Nanobody variants against a bacterial peptidase S26 domain-containing protein

The target was a bacterial peptidase S26 domain-containing protein.

Target sequence: MFKVFEVSGYSLYPLLKEAERIFCIKVFSFSSLKPLDIVVFYKEPQGLMIKQIKSIDQEQYFVVGTNADSIDSRDFGTISKNEIKYKLLFKF

Starting nanobody (VHH), numbered sequentially along the chain: QVQLVESGGALVQPGGSLRLSCAASGFTYPIPVMSWYRQAPGKEREWVAAIDTDGSSTSYEDSVKGRFTISRDDARNTVYLQMNSLKPEDTAVYYCARVVIKDDRVYEYWGQGTQVTVSS

In silico complex, binder last:
Amino acid sequence: MFKVFEVSGYSLYPLLKEAERIFCIKVFSFSSLKPLDIVVFYKEPQGLMIKQIKSIDQEQYFVVGTNADSIDSRDFGTISKNEIKYKLLFKF
Amino acid sequence: QVQLVESGGALVQPGGSLRLSCAASGFTYPIPVMSWYRQAPGKEREWVAAIDTDGSSTSYEDSVKGRFTISRDDARNTVYLQMNSLKPEDTAVYYCARVVIKDDRVYEYWGQGTQVTVSS
Repeated sequence: MFKVFEVSGYSLYPLLKEAERIFCIKVFSFSSLKPLDIVVFYKEPQGLMIKQIKSIDQEQYFVVGTNADSIDSRDFGTISKNEIKYKLLFKF
Repeated sequence: QVQLVESGGALVQPGGSLRLSCAASGFTYPIPVMSWYRQAPGKEREWVAAIDTDGSSTSYEDSVKGRFTISRDDARNTVYLQMNSLKPEDTAVYYCARVVIKDDRVYEYWGQGTQVTVSS
């Protein structure tokens, strides 16, 4: 249901900062997701990744990282809701 | 290689106490942010408590707050969960874990779990 993640490094700066802890809730088919939500999702071949939702069109989610060379929807296209596993609730 | 090993699970009566241990190896010193999770029969694994790298910040799920205490002993590379005033609903397999985001990817390290049973 819930999962706590530790942030290591600067690859998501300033969205997520080194040593922050984030409290996330599992995403179900009935969950509400919005632009700017930070989500953990599964994508082959990378595995579990974390990015920010930039836009949503008919249950297709365009997700982005914080820099130009991030591997995100600019490279692999949109993701579907069933690929999204967790969403960030708060930092602490 | 990272390894987490839980111990201390037992059968205990309601109102009793237990201390769980999580021995960590393969991390750089000091050991990182660590959490305890639990999985009751027929339920999903749930977060219970977390402690930061230097032990100065702890957090707890509401149902265990005031009864459970997470702590660490960096000399022994061990994290503890002191469980007091145990209730039947605390019956679960308890896991220690580290879940970390690095380079936009998630890495998870889990122990094998230790069984806690609270029964009269």

All structures and effects on binding were predicted by computer, and none was measured.

The first variant changed the binder's Tyr29 to Ser in CDR1 and Val99 to Phe in CDR3, and predicted binding improved. Val99 had rested against target Lys3 and Phe5, with a backbone hydrogen bond to Glu6. Phe99 kept these contacts and also reached target Val4, while position 29 made no lasting contact before or after. Elsewhere, binder Ser57 gained a hydrogen bond to target Arg21. Broader packing at 99 was a plausible cause, though the mutations were not separated. Both were carried forward.

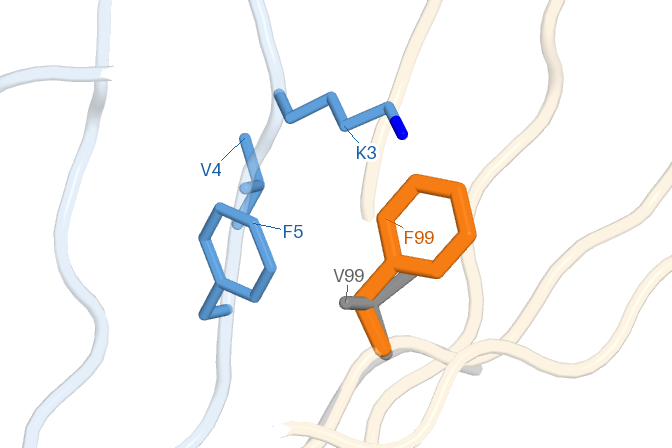
Val99 to Phe beside target Lys3, Val4 and Phe5, with the old side chain gray, the new one orange and target residues blue. Only one of the repeated predictions is pictured each time, with dashes for its possible hydrogen bonds; some don't hold up in repeat predictions, and the text doesn't count them.

Pro32 to Arg in the binder's CDR1, with Thr53 to Lys in CDR2, was expected to raise affinity. Both original residues had only grazed target Glu6. Arg32 lay against target Glu6 and Ala19, hydrogen bonding through its own backbone to Glu6 and through its side chain to the Ala19 backbone. Lys53 found no steady partner. The new contacts did not establish which mutation mattered, and both entered the running best.

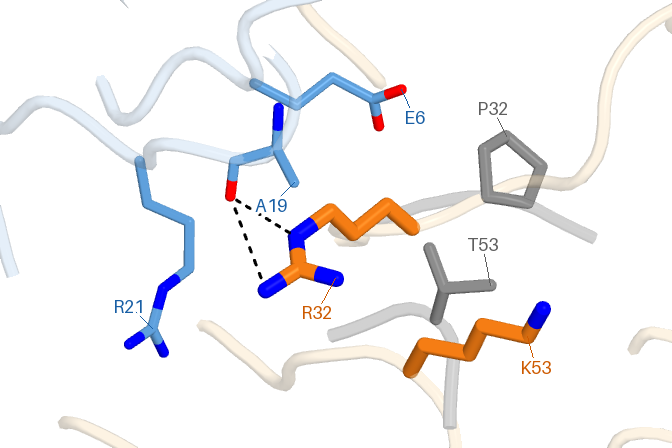
Pro32 to Arg and Thr53 to Lys near target Glu6, Ala19 and Arg21.

Asp104 to Thr in CDR3 left modelled binding about unchanged. Asp104 had formed a salt bridge with target Lys51, touched Leu12 and used its backbone to bond with Ser11 and Ile50. Threonine preserved the backbone bonds and the Leu12 contact, and replaced the salt bridge with a hydrogen bond. This suggested that a small polar partner could satisfy Lys51 without a full charge. The running best kept Asp104.

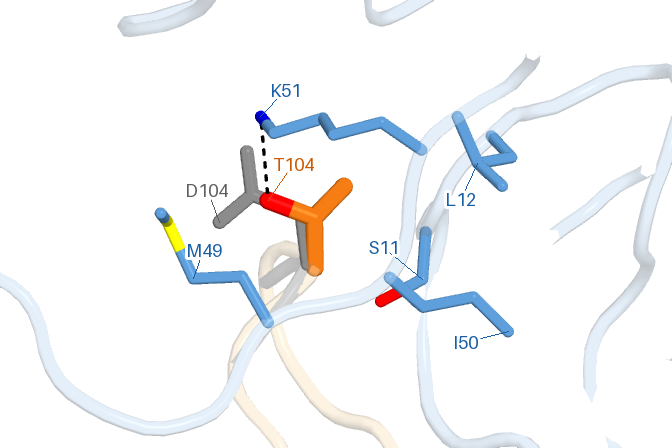
Asp104 to Thr among target Ser11, Leu12, Ile50 and Lys51.

With Lys102 to Tyr and Val106 to Leu, both in CDR3, predicted binding suffered badly. Tyr102 settled against target Ser8, which lysine had hardly reached. Leu106 met the same hydrophobic patch as valine, made of target Phe5, Val40, Leu48, Met49 and Ile50, and kept the backbone bond to Leu48. The contacts did not explain the loss, although the longer leucine may have fitted the patch poorly. Neither mutation was kept.

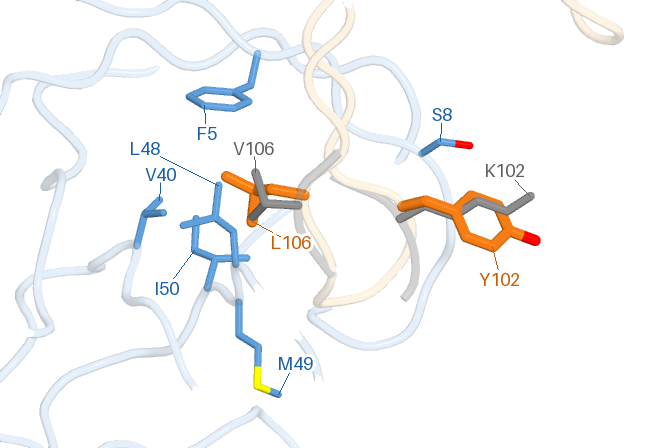
Val106 to Leu and Lys102 to Tyr with target Phe5, Ser8, Val40 and Leu48.

Phe99 to Ile and Val106 to Ala in the binder were expected to leave affinity roughly intact. Ile99 still lay on target Lys3 and Phe5 but no longer reached Val4. Ala106 gave up the packing in the hydrophobic patch. Both positions retained their backbone bonds, to target Glu6 and Leu48 respectively, which may have been why smaller side chains were tolerated. The running best stayed as it was.

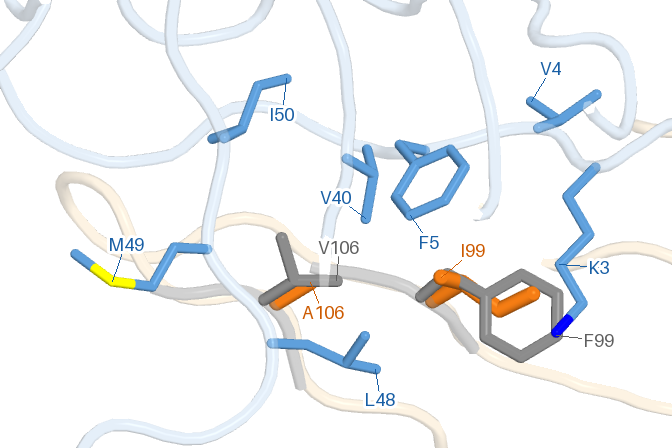
Phe99 to Ile and Val106 to Ala with target Lys3, Val4, Phe5, Val40 and Leu48.

Lys102 to Tyr with Asp103 to Ser in CDR3 left computed binding essentially unchanged. Tyr102 again leaned on target Ser8, and position 103 exchanged packing against target Ser11 for a hydrogen bond from its backbone to that residue. Since tyrosine was tolerated here, Leu106 became the likelier cause of the earlier large loss. Neither mutation was carried forward.

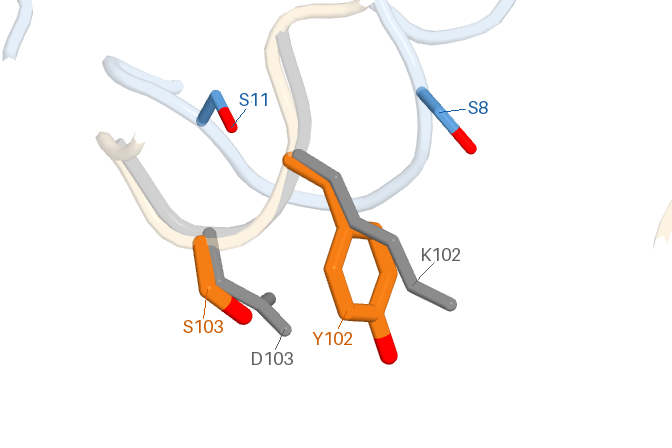
Asp103 to Ser and Lys102 to Tyr beside target Ser8 and Ser11.

In the case of binder Asp104 to Ile, predicted binding suffered. Isoleucine touched target Leu12 and Met49 and held the backbone bond to Ile50, but the salt bridge to Lys51 and the bond to Ser11 disappeared. Threonine, also uncharged and branched, had been tolerated, so the loss probably reflected the missing polar interactions more than the missing charge. Asp104 was retained.

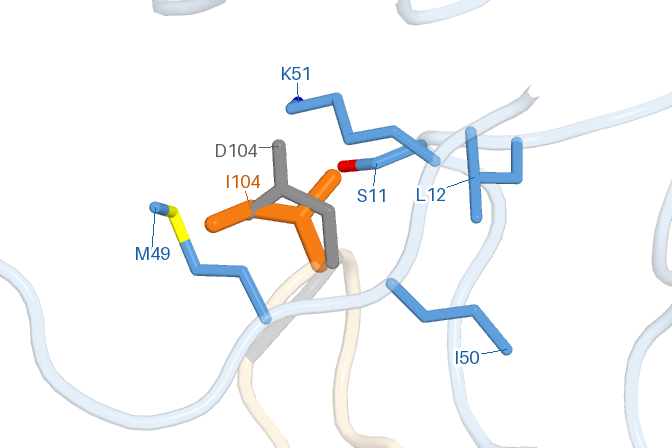
Asp104 to Ile among target Ser11, Leu12, Met49, Ile50 and Lys51.

Arg98 to Gly, at the start of the binder's CDR3, was expected to lower affinity sharply. Arg98 had formed a salt bridge with target Glu6. The variant could not be placed reliably on the target, so its contacts were unknown. Glycine removed the charge pairing and may also have loosened the base of the loop. The running best kept arginine.

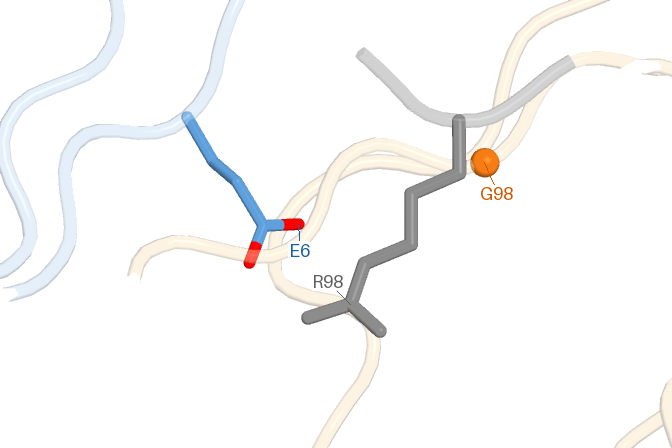
Arg98 to Gly near target Glu6, with the variant laid onto the earlier design's pose.

Arg105 to Leu with Val106 to Leu in CDR3 greatly weakened modelled binding. Leu105 stayed against target Gln46 but lost arginine's hydrogen bond to its backbone. Leu106 again had the same neighbours as valine. The lost bond may have contributed, but both variants carrying Leu106 had now fared very poorly, which suggested a shape mismatch in the hydrophobic patch. The pair was dropped.

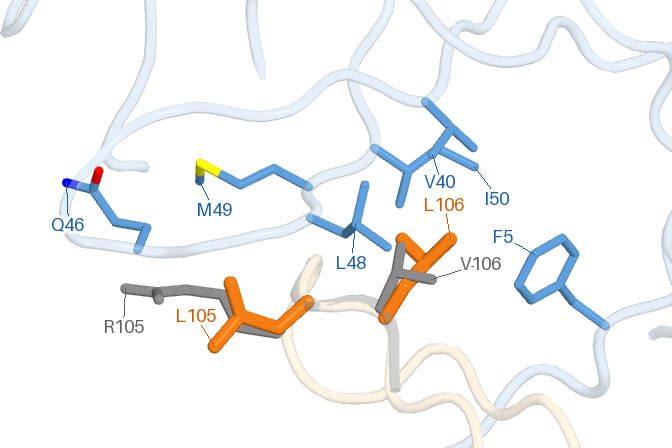
Val106 to Leu and Arg105 to Leu with target Phe5, Val40, Gln46 and Leu48.

For binder Phe99 to Arg, predicted binding fell steeply. Phenylalanine had covered target Lys3, Val4 and Phe5, whereas the arginine variant gave no dependable bound structure. A likely reason was that a positive charge suited neither this packing site nor the adjacent Lys3, given that uncharged valine, phenylalanine and isoleucine had all been accommodated. Phe99 stayed.

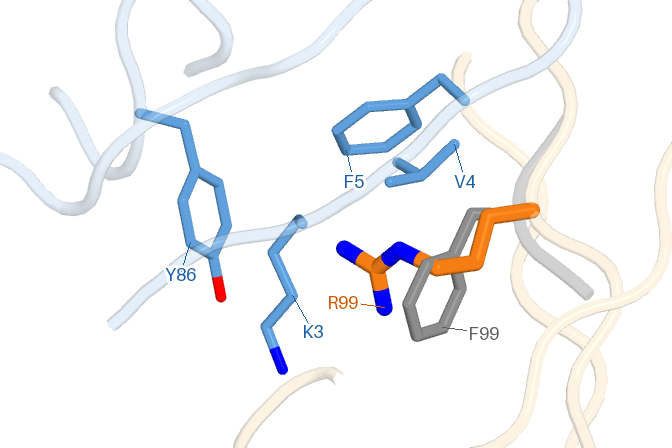
Phe99 to Arg with target Lys3, Val4, Phe5 and Tyr86.

Arg32 to Lys and Ile101 to Arg in the binder were expected to lower affinity severely. In CDR3, Ile101 had nestled among target Phe5, Val7, Leu16, Ile22 and Ile50 while pairing its backbone with Glu6 and Ser8. Arg32 had contacted target Glu6 and Ala19. The new complex was too uncertain to interpret. Putting a charge into the hydrophobic site at 101 seemed more disruptive than the conservative exchange at 32, but neither was tested alone. Both were discarded.

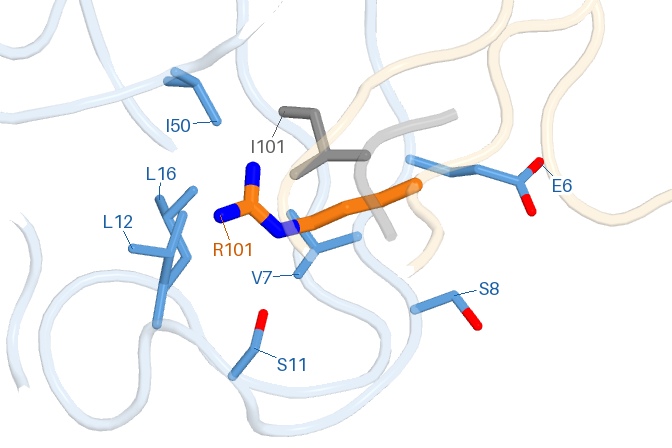
Ile101 to Arg, laid onto the earlier design's pose, near target Val7, Leu12, Leu16 and Ile50.

Phe99 to His with Asp103 to Gly in CDR3 left predicted binding about the same. Histidine lost the contact with target Val4 but kept those with Lys3 and Phe5 and the backbone bond to Glu6, much as isoleucine had. Where Asp103 had rested on target Ser11, Gly103 used its backbone to bond with Tyr10 and Ser11, suggesting that this side chain was dispensable. The running best was unchanged.

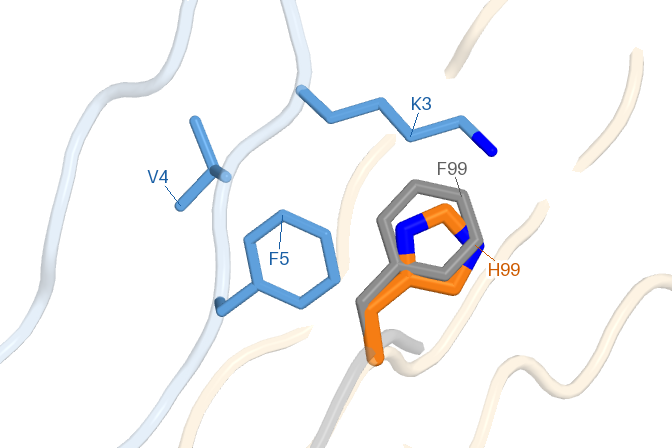
Phe99 to His beside target Lys3, Val4 and Phe5.

With Lys102 to Arg and Arg105 to Tyr in CDR3, computed binding improved. Arg102 made fuller contact with target Ser8 than lysine had. Tyr105 gave up the hydrogen bond to the target's Gln46 backbone but lay across both Gln46 and Met49, and aromatic rings often sit well against methionine. Nearby, binder Asp104 traded packing against target Leu12 for a bond to its backbone. Either mutation could have supplied the gain, and both joined the running best.

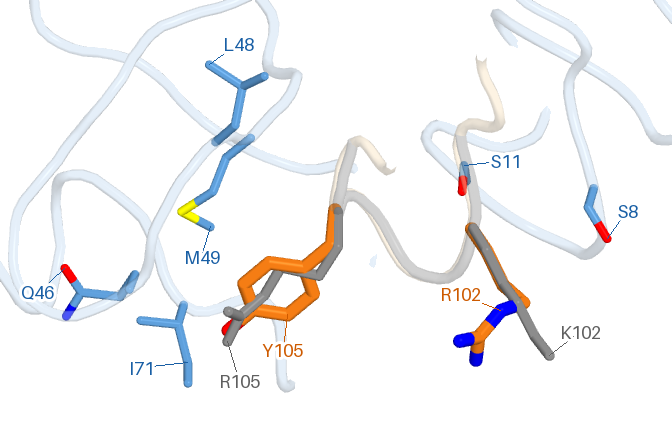
Arg105 to Tyr and Lys102 to Arg with target Ser8, Gln46 and Met49.

Asp103 to Arg and Asp104 to Arg in the binder were expected to lower affinity greatly. Both arginines formed salt bridges with target Asp69, and Arg104 also met Met49 and Ile71. However, position 104 lost its bonds to target Ser11 and Leu12 and now held a positive charge next to Lys51, its former salt bridge partner. That reversal plausibly outweighed the new contacts. Both aspartates were kept.

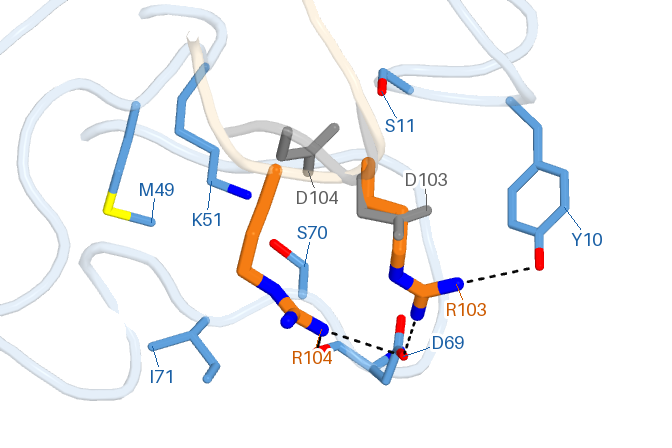
Asp104 to Arg and Asp103 to Arg with target Ser11, Met49, Lys51, Asp69 and Ile71.

Tyr105 to Arg with Val106 to Trp in CDR3 weakened predicted binding by a wide margin. Arg105 recovered its bond to the target's Gln46 backbone but lost tyrosine's packing. Trp106 still touched target Phe5, Val40 and Leu48, exchanged Met49 for Tyr86, and lost the backbone bond to Leu48. The bulky ring may have pushed the loop out of position, consistent with the leucine variants, although the reversion at 105 could also have contributed. Neither was adopted.

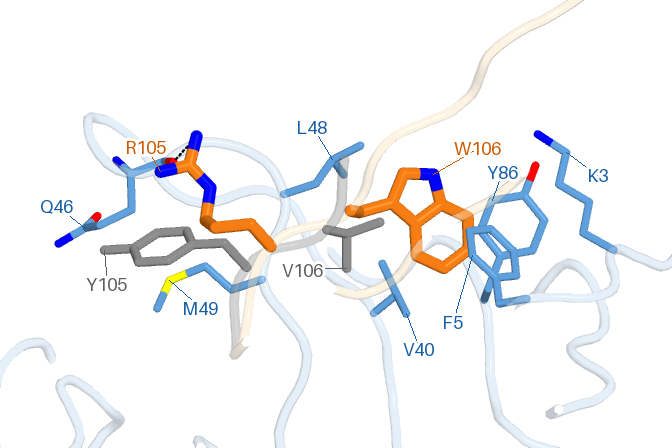
Val106 to Trp and Tyr105 to Arg with target Phe5, Val40, Gln46, Leu48 and Tyr86.

As for Asp52 to Gln in CDR2 with Asp104 to Met in CDR3, modelled binding suffered heavily. Gln52 offered target Arg21 a hydrogen bond in place of a salt bridge, and binder Ser57 lost its own bond to that arginine. Met104 lay against target Met49 and Lys51 but could neither pair with the lysine's charge nor bond to the Leu12 backbone. Removing acidic partners from these basic residues probably caused the loss, in unknown shares. The variant was set aside.

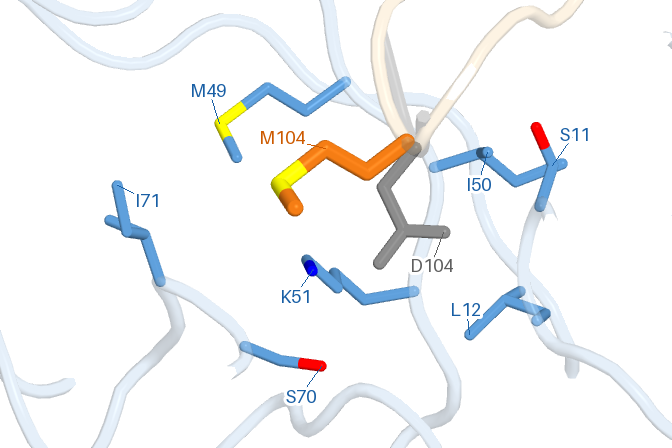
Asp104 to Met among target Ser11, Leu12, Met49, Ile50 and Lys51.

Arg32 to Gly in the binder's CDR1 was expected to raise affinity. In the running best, Arg32 had bonded through its backbone to target Glu6, formed a salt bridge with Glu18 and touched Ala19. Glycine only brushed Glu6, so the contacts did not account for the gain. Arginine's interactions may not have repaid the cost of ordering and desolvating a long side chain, or glycine may have let the loop relax. The mutation was kept.

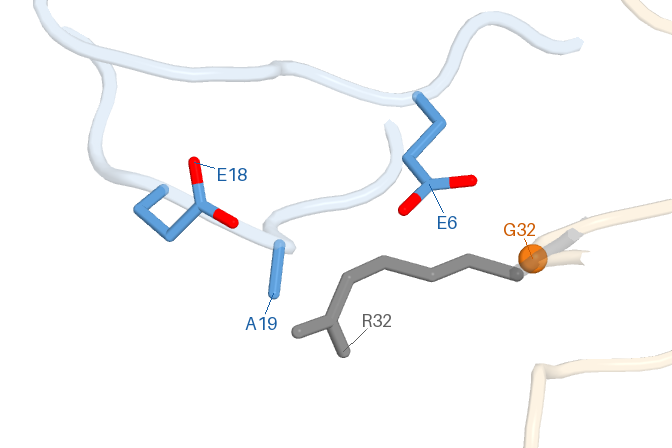
Arg32 to Gly near target Glu6, Glu18 and Ala19.

This last variant was the best overall, with a confidently modelled interface and far better predicted binding than the starting nanobody. It carried Tyr29 to Ser, Pro32 to Gly, Thr53 to Lys, Val99 to Phe, Lys102 to Arg and Arg105 to Tyr.

Final sequence: QVQLVESGGALVQPGGSLRLSCAASGFTSPIGVMSWYRQAPGKEREWVAAIDKDGSSTSYEDSVKGRFTISRDDARNTVYLQMNSLKPEDTAVYYCARFVIRDDYVYEYWGQGTQVTVSS

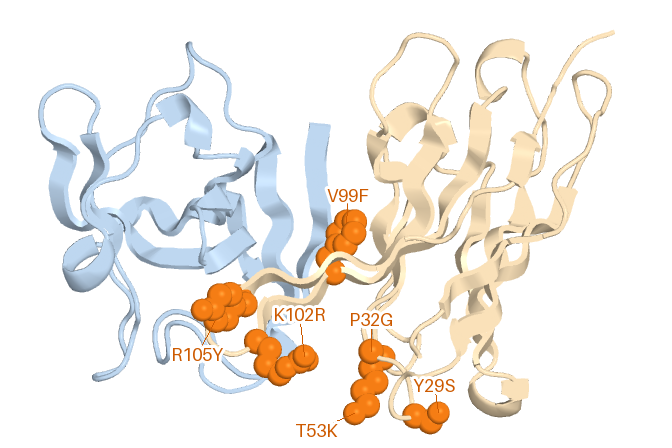
The whole final complex, with the target pale blue, the binder pale orange and side chains that differ from the start as orange spheres.

Taken together, the predictions favored a CDR3 that paired its backbone with the target: binder 99 and 101 with target Glu6 and Ser8, 104 with Ile50, and 106 with Leu48. Along that loop they favored Arg98 opposite target Glu6, an uncharged packing residue such as phenylalanine at 99, and hydrophobic Ile101 against target Phe5, Ile22 and Ile50. Position 104 did best with a small acidic or polar partner for target Lys51, and 106 with a compact nonpolar residue, valine or alanine. Arg102 and Tyr105 were favored as a pair, position 103 tolerated serine or glycine, and glycine outperformed arginine at 32 despite making less contact.

Outside CDR3, binder Val33 met target Glu6 and Arg21, while Asp52 and Ser57 also engaged Arg21. In the framework, Tyr37 and Trp47 covered the target's N-terminal strand and Glu44 paired with target Lys26, though these positions were never varied. The predictions argued most directly against glycine at 98, arginine at 99 and a purely hydrophobic residue at 104. On the less direct evidence of paired mutations, they also favored avoiding positive charge at 101 or 104, loss of the acid at 52, and side chains larger than valine at 106.